The target is a DUF1828 domain-containing protein from Levilactobacillus, or possibly one domain of it.

Target sequence: MDTEARLRSYTNWLRQQYQITHLPDSNSDEISTPFLNHLNDNIRLYVSILNNDKIQLDDDGETLTNLELSGINLSAPLPMRIIQETCQNSAITQNEDTLQVISNTTNFPVIMHQLISTILRIDDISFLKLP

Starting nanobody, numbered sequentially rather than by an antibody scheme: QVQLQESGGGLVQAGGSLRLSCAASGTEIKNYVNGWYRQAPGKEREFVAAIFRKGSTYYADSVKGRFTISRDNAKNTVYLQMNSLKPEDTAVYYCAVLNYNAKYFVAYYYWGQGTQVTVSS

Predicted structure:
Amino acid sequence: MDTEARLRSYTNWLRQQYQITHLPDSNSDEISTPFLNHLNDNIRLYVSILNNDKIQLDDDGETLTNLELSGINLSAPLPMRIIQETCQNSAITQNEDTLQVISNTTNFPVIMHQLISTILRIDDISFLKLP
Amino acid sequence: QVQLQESGGGLVQAGGSLRLSCAASGTEIKNYVNGWYRQAPGKEREFVAAIFRKGSTYYADSVKGRFTISRDNAKNTVYLQMNSLKPEDTAVYYCAVLNYNAKYFVAYYYWGQGTQVTVSS
């Protein structure tokens, strides 16, 4: 088995770790990812079609609120800077408690990768002892 | 004006179950993160469980697998099903509505009045 076959094996396995649930009340889909947050829970993303060619991908506020529930002071300078800079570097927007991106539907793989990466980096704030 | 009223507390033997309810008025709770907190005598109020707008739930380690938070949007009510109760679960239980302010990175809480849960050994 060569490296190309090993990469294909990994990507096939990775897809099987995701679960999709339709949420009729919000007319959105939940994607449960194999990545874990600091609470050891699966990171979840939410997909909504806004109009014919626009899609919203977001975390429903779970990242920032779970840090708050864990007692992390998000208004301290370092956590605030990490959140702001990580979002800027990945083109992810913070809207209230929610990390989100709105894009055309053809860009979905890229924005999903960027949002997962952003969530994971922000969730690592949980390792800081803050005042 | 947001008002939250807890009910369903009481005295129960260890190993027993209780179901707490939190009826809300003045807002639609489906638009917010809803939570349960508890405070034992002489201790600080601690997080128990939360339910998010799209239905995801999170629990403190001490209650995982024993407690279940749920919400009925039509009744504007949040529930906490508490199973396998232990004496250390004895506390006043408060429901909360969380309103996050992104400008200041601060969660604001609206609290109910609390309901007493007492678990005897």
């Amino acid at each position: 088995m060569d490296t190309e076959a090993r990469l294909r094996s990994y990507t096939n396995w990775l897809r099987q770790q995701y679960q999709i649930t339709h949420l009729p009340d919000s007319n959105s889909d939940e994607i449960s990812t194999p990545f874990l947050n600091h609470l050891n829970d699966n990171i979840r993303l939410y997909v909504s079609i806004l109009n014919n060619d626009k899609i919203q991908l977001d975390d429903d506020g779970e990242t920032l609120t779970n840090l708050e529930l864990s007692g992390i002071n998000l208004s301290a300078p370092l956590p605030m800077r990490i959140i702001q800079e990580t979002c800027q570097n990945s083109a992810i927007t913070q809207n209230e408690d929610t990390l989100q991106v709105i894009s055309n539907t053809t860009n979905f793989p890229v924005i999903m990768h960027q949002l997962i990466s952003t969530i994971l980096r922000i969730d690592d704030i949980s390792f800081l002892k803050l005042p | 004006q947001v008002q939250l009223q807890e009910s369903g507390g009481g005295l129960v033997q260890a190993g027993g179950s209780l179901r707490l309810s939190c009826a809300a008025s003045g807002t639609e709770i489906k638009n917010y993160v809803n939570g349960w907190y508890r405070q034992a005598p002489g201790k600080e109020r601690e997080f128990v469980a939360a339910i998010f707008r799209k239905g995801s739930t999170y629990y403190a380690d001490s209650v995982k697998g024993r407690f279940t938070i749920s919400r009925d949007n039509a009744k504007n009510t949040v529930y906490l099903q508490m199973n396998s109760l232990k004496p250390e679960d004895t506390a006043v239980y408060y429901c909360a509505v969380l309103n996050y302010n992104a400008k200041y990175f601060v969660a604001y809480y609206y609290w109910g009045q609390g309901t007493q849960v007492t678990v005897s050994s």

Every structure and binding outcome described here is a computational prediction, not a measurement.

## Trial 1: K54Y

We begin in the binder's CDR2 with K54Y, and predicted affinity decreases. The lysine lies against the target's Y46 and D60 and forms a salt bridge with its D58. Tyrosine keeps the backbone hydrogen bond to D60 and reaches L23 and S26, but the salt bridge disappears. The added surface apparently cannot replace a positive charge beside these acidic residues.

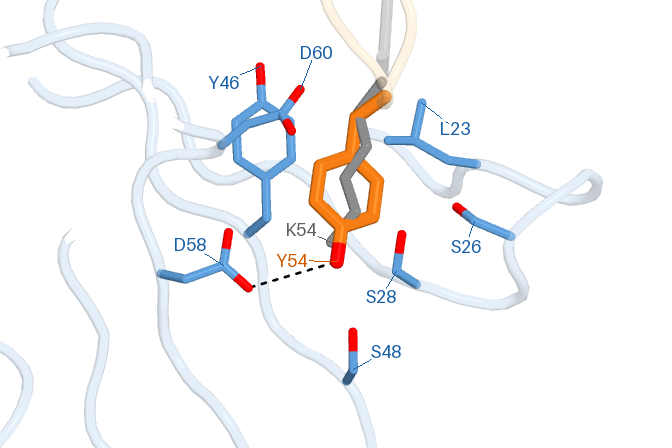
K54Y near the target's Y46, D58 and D60, with the old side chain in gray, the new one in orange and target residues in blue. In every panel, a dashed line is a polar contact in that particular model; the text counts only contacts that most of the models share.

## Trial 2: K54R

With K54R at the same position, predicted affinity holds steady. Arginine preserves the lysine's contacts, including the salt bridge to the target's D58, and also touches L23. This supports the idea that charge is what matters here. With no gain, we stay with lysine.

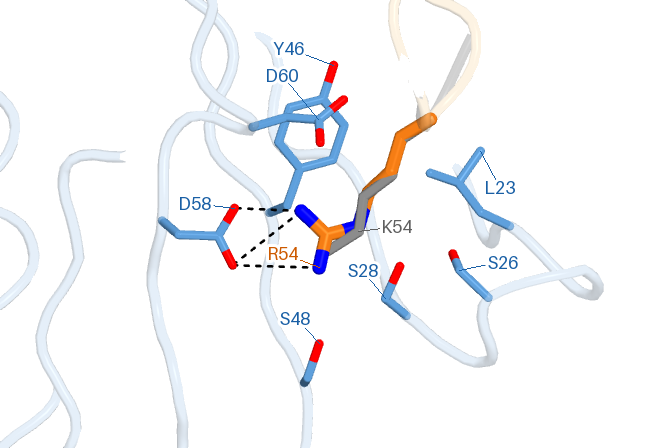
K54R beside the target's L23, Y46, D58 and D60.

## Trial 3: T57D

T57D, also in CDR2, is expected to make little difference. Threonine and aspartate both only graze the target's R44, so the new negative charge finds no salt bridge. The substitution is not kept.

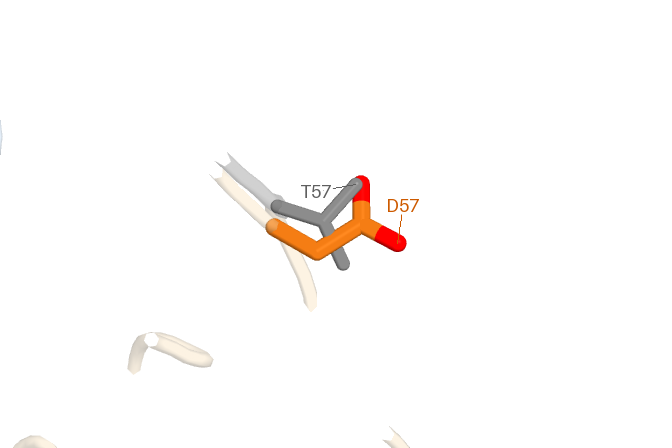
T57D, with no target residue close enough to be drawn.

## Trial 4: Y100H

Moving to CDR3, Y100H leaves predicted affinity about where it was. Tyrosine rests against the target's E96 and D97, while histidine keeps D97 and hydrogen-bonds to E68. The binder's F105 meanwhile trades the target's S75, M80 and Q84 for L64. Gains and losses may cancel, and tyrosine stays.

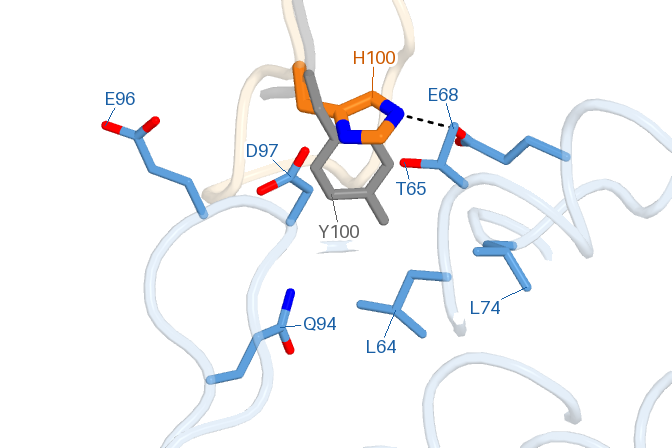
Y100H among the target's E68, E96 and D97.

## Trial 5: F52L, L98F and A102I

Next come F52L in CDR2 with L98F and A102I in CDR3, and together they are expected to hurt. The larger F98 settles against the target's T65 and L69, and I102 extends beyond E96 to L64, I83 and Q94. However, L52 loses the phenylalanine's contact with the target's G61, and the binder's R53 loses a backbone hydrogen bond to D60. Disturbing CDR2 may outweigh the new hydrophobic contacts, though we cannot blame any one substitution. We keep the starting design.

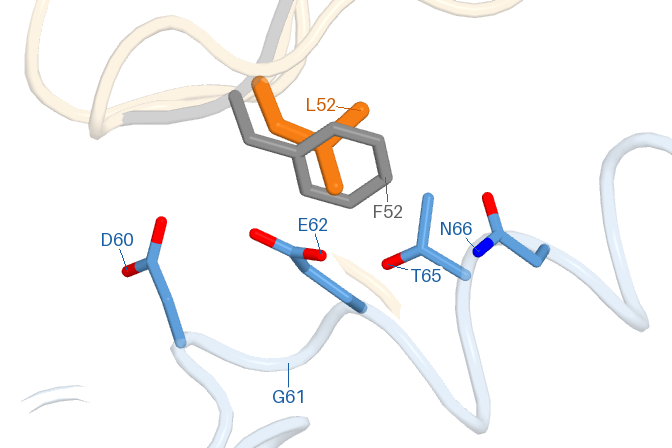
F52L next to the target's G61, E62 and T65.

## Trial 6: Y104Q

Predicted affinity is essentially unchanged by Y104Q in CDR3. Either side chain merely brushes the target's S75, so the ring seems to contribute little to the interface. We leave the tyrosine in place.

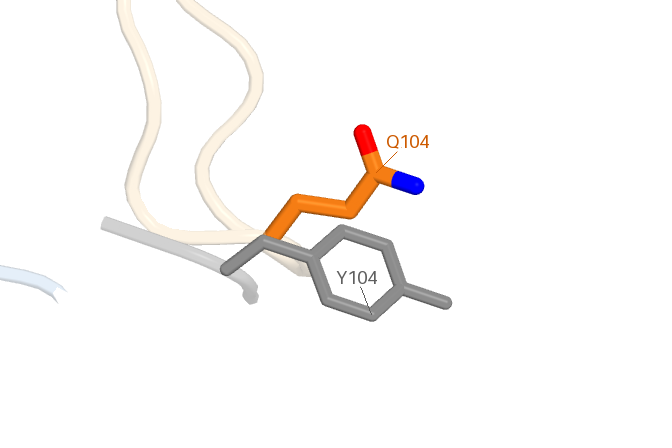
Y104Q, with no target residue near enough to appear.

## Trial 7: V33Y

In CDR1 we try V33Y, and predicted affinity decreases sharply. Valine sits just within reach of the target's T65 and D97, whereas tyrosine presses against T65 and L69. In CDR2, the binder's T57 gains a backbone hydrogen bond to the target's R44, and the binder's Y58 loses touch with L39. These contacts do not explain so large a drop, although the ring may be too bulky for the space. Valine stays.

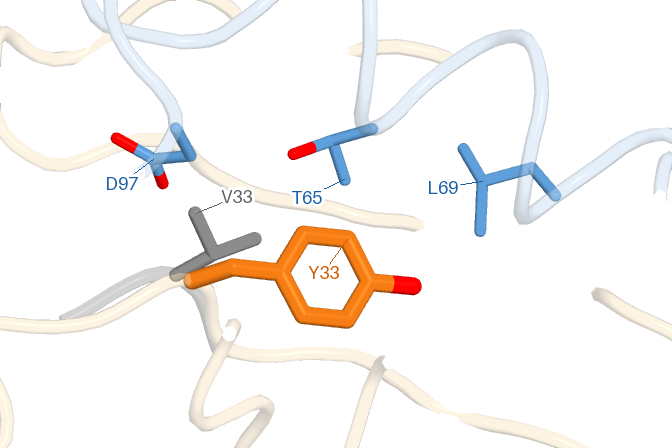
V33Y with the target's T65, L69 and D97.

## Trial 8: A107Y

Back in CDR3, A107Y is expected to help. Alanine touches only the target's E68. Tyrosine lies against both T65 and E68, on a target helix, and hydrogen-bonds to the side chain and backbone of T65.

Other binder residues gain as well: V33 now rests on the target's T65, Y100 hydrogen-bonds to Q94, and Y109 to E68. The ring plausibly fills space that alanine leaves empty and steadies its neighbors. This becomes the best design so far, and we build on it.

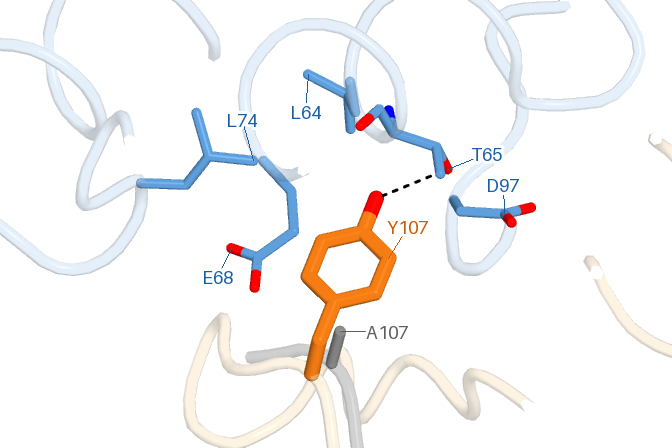
A107Y alongside the target's L64, T65 and E68.

## Trial 9: V106T

One residue away, V106T has no appreciable effect on predicted affinity. Threonine is about the size of valine and likewise only skims the target's S75, with no bond from its hydroxyl to the target. We retain valine.

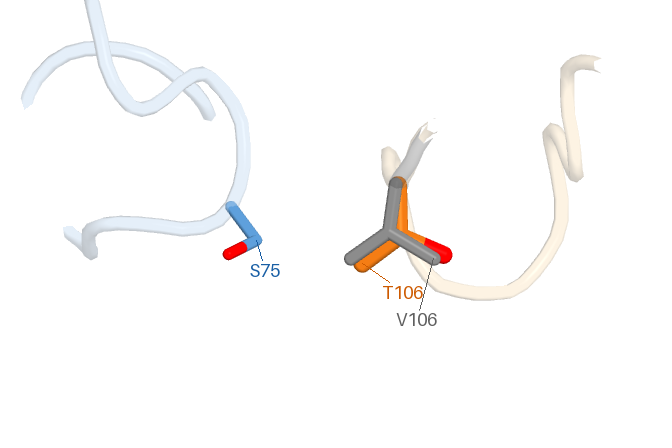
V106T near the target's S75.

## Trial 10: Y100W

Y100W is expected neither to help nor to hurt. Tryptophan keeps the contacts with the target's E96 and D97, adds L74, and exchanges the hydrogen bond to Q94 for one to the E96 backbone. The binder's A102 loses its contact with E96, while a few others form elsewhere. The larger ring seems to fit without a net benefit, so it is not adopted here.

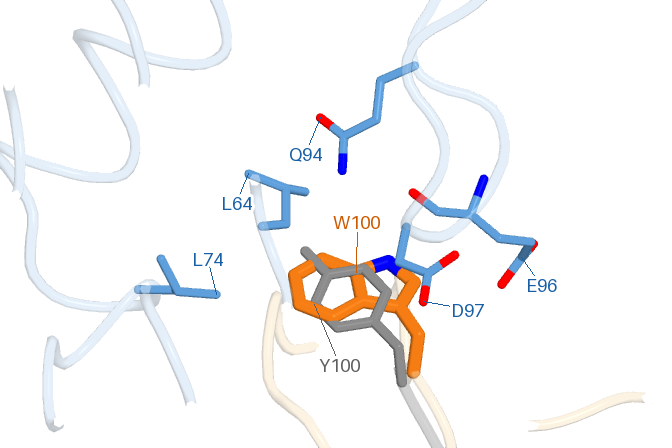
Y100W among the target's L74, Q94, E96 and D97.

## Trial 11: V33I, Y58W and Y100N

Combining V33I, Y58W and Y100N, one in each CDR, brings a large decrease in predicted affinity. I33 touches the target's T65 as valine does. W58 spreads onto the target's N37 and L39 but lacks the tyrosine's hydrogen bond to E62. N100 hydrogen-bonds to D97 while giving up Q94 and E96, and the binder's Y109 no longer lies against E68. Crowding at 33 or 58, or lost coverage at 100, could each contribute; this trial cannot separate them. All three are dropped.

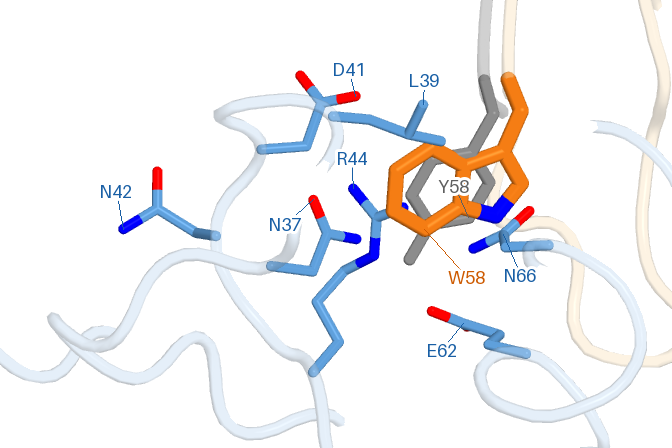
Y58W beside the target's N37, L39, D41, E62 and N66.

## Trial 12: Y107I

When we make Y107I, predicted affinity decreases. Isoleucine still touches the target's T65 and E68, but its side chain cannot hydrogen-bond to T65. The binder's V33 also loses T65, and Y109 lets go of E68. A branched hydrophobic side chain seems a poor stand-in for the broad tyrosine ring, which we keep.

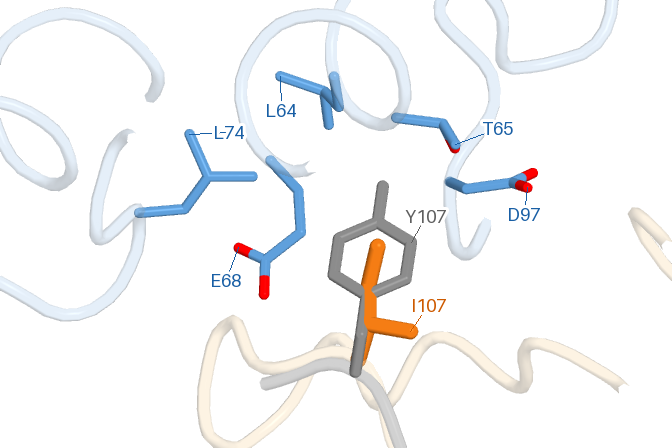
Y107I against the target's T65 and E68.

## Trial 13: F105L

F105L, in CDR3, leaves predicted affinity much the same. Phenylalanine touches the target's S75, M80 and Q84, and leucine only M80. The ring's additional contacts therefore appear dispensable, but leucine offers no advantage and is not kept.

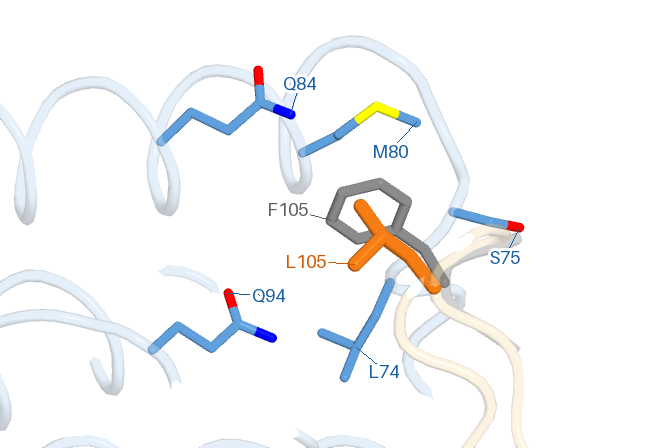
F105L near the target's S75, M80 and Q84.

## Trial 14: Y100I, A102S and Y107F

Three CDR3 substitutions, Y100I, A102S and Y107F, together produce no real change in predicted affinity. I100 stays against the target's E96 and D97 without the hydrogen bond to Q94, and S102 touches E96 as alanine does. F107 loses the hydrogen bonds to the target's T65 but covers L64, T65 and E68.

Set beside Y107I, this suggests that the ring at 107 matters more than the hydroxyl, although the accompanying substitutions could be compensating. The best design so far is unchanged.

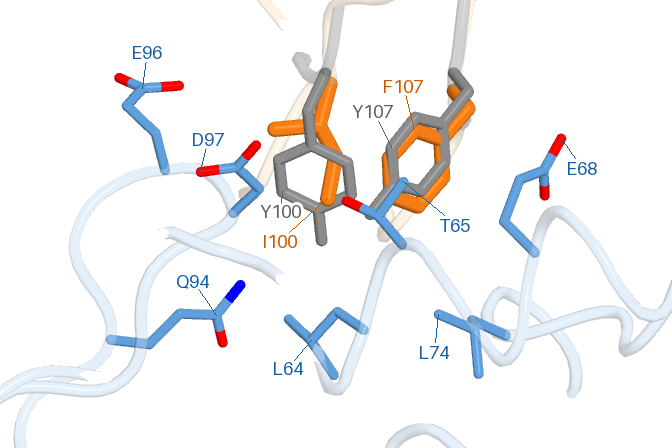
Y107F and Y100I with the target's L64, T65, E68, E96 and D97.

## Trial 15: R53D, S56T and Y104F

R53D and S56T in CDR2, together with Y104F in CDR3, are expected to hurt badly. The variant cannot be placed reliably on the target, so we can reason only from the old contacts. The binder's R53 forms salt bridges with the target's D60 and D97, S56 hydrogen-bonds to R44, Y46 and E62, and Y104 hardly reaches S75. Putting a negative charge between two aspartates is the likeliest cause, but it is not tested alone, and threonine's extra methyl could also interfere. None is carried forward.

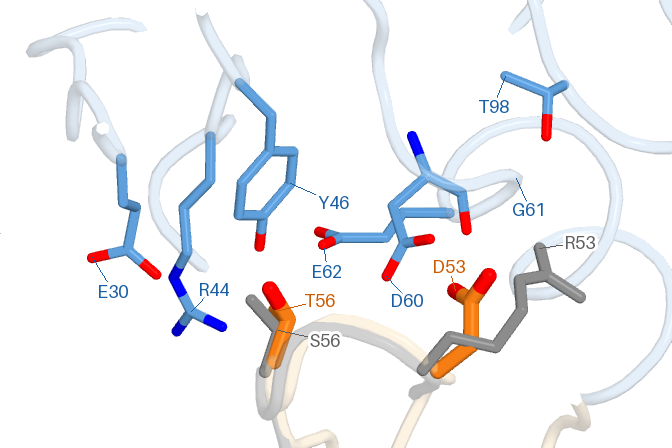
R53D and S56T, laid onto the earlier design's pose, near the target's R44, Y46, D60 and E62.

## Trial 16: F52N

With F52N, predicted affinity decreases steeply. Phenylalanine covers the target's G61, E62 and T65, while the small, polar asparagine touches only D60. Some contacts form elsewhere, but the binder's V33 loses T65, R53 rests less closely on D60, and S56 loses its hydrogen bond to E62. The ring probably both covers the start of this helix and positions CDR2, so we keep it.

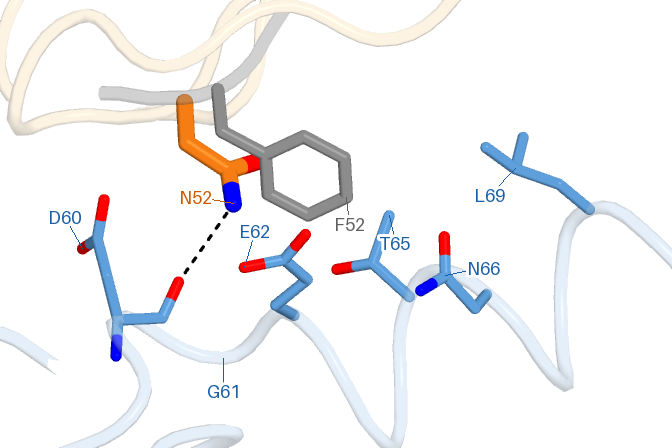
F52N beside the target's D60, G61, E62 and T65.

## Trial 17: F105D

Predicted affinity hardly moves with F105D. Like leucine, aspartate retains only the target's M80 out of the phenylalanine's contacts, and the binder's A102 loses E96. Tolerance of a small, charged residue suggests that this position contributes little. Phenylalanine remains.

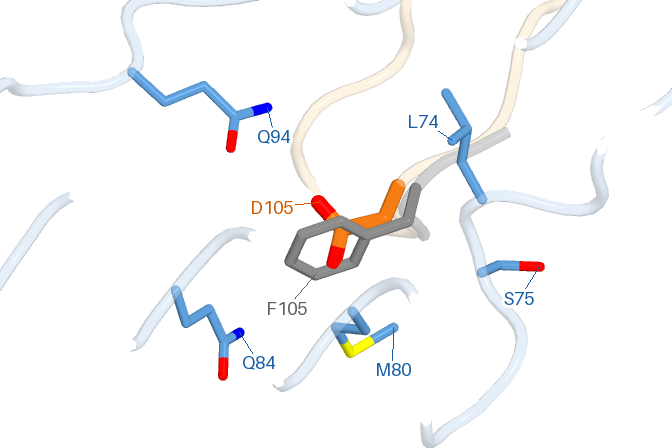
F105D near the target's S75, M80 and Q84.

## Trial 18: F52Y, Y58V and Y100W

We now combine F52Y, Y58V and Y100W, and predicted affinity increases. Y52 keeps a ring against the target's E62 and T65 and adds a hydrogen bond to N66. V58 largely withdraws from the target's D41, E62 and N66, and the binder's S56 exchanges its hydrogen bond to E62 for one to E30. W100 covers the target's L64, L74, E96 and D97 and bonds to the E96 backbone.

The smaller residue at 58 may leave room for Y52 to reach N66. Y100W alone makes no predicted difference, which hints at a role for the CDR2 pair, but the credit belongs to the combination. All three are kept.

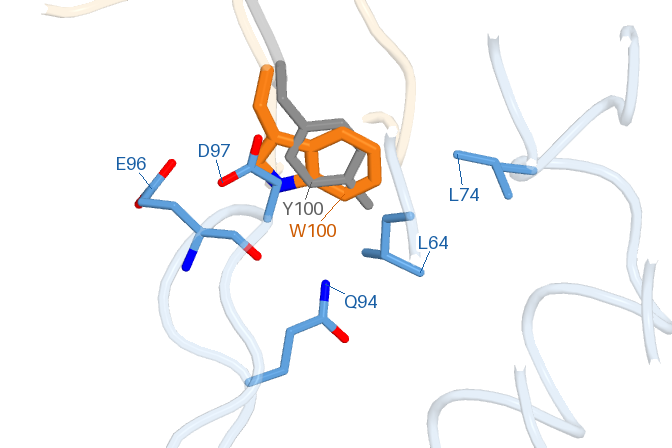
Y100W among the target's L64, L74, E96 and D97.

## What the predictions favor

The best design overall carries F52Y, Y58V, Y100W and A107Y. Its interface is modelled with confidence, and its predicted binding is far better than that of the starting nanobody.

Final sequence: QVQLQESGGGLVQAGGSLRLSCAASGTEIKNYVNGWYRQAPGKEREFVAAIYRKGSTVYADSVKGRFTISRDNAKNTVYLQMNSLKPEDTAVYYCAVLNWNAKYFVYYYYWGQGTQVTVSS

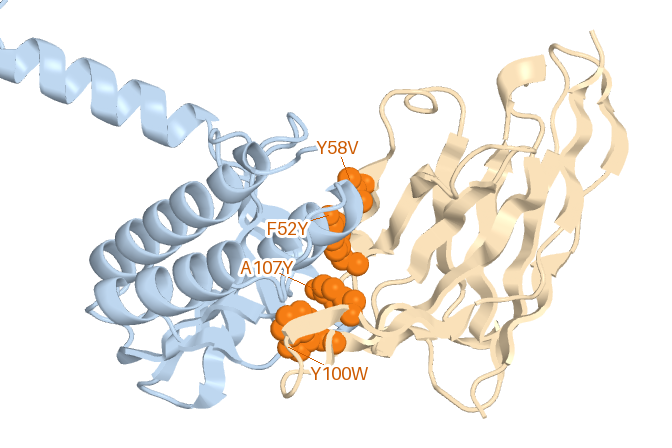
The final complex, with the target in pale blue, the binder in pale orange and the side chains that differ from the start as orange spheres.

The predictions favor aromatic rings at binder positions 52 and 107, against the target helix that carries E62, T65 and E68. Tyrosine serves at both, adding hydrogen bonds to N66 and T65, respectively. They also favor positive charge facing the target's aspartates: lysine or arginine at 54 for D58 and, less directly tested, arginine at 53 for D60 and D97.

Around this core, the binder's small S56 hydrogen-bonds to the target's E30, R44 and Y46, Y109 engages E68, and framework residues F47 and K64 meet L69 and the L39 backbone. Binder position 100 accepts several side chains, with tryptophan covering the most surface, and 58 can shrink to valine alongside Y52 and W100. Positions 57, 104, 105 and 106 appear tolerant of the substitutions tried singly.

The changes to avoid, on these predictions, are a bulky ring at binder position 33, loss of the ring at 52 or 107, loss of the positive charge at 54, and probably an acidic residue at 53.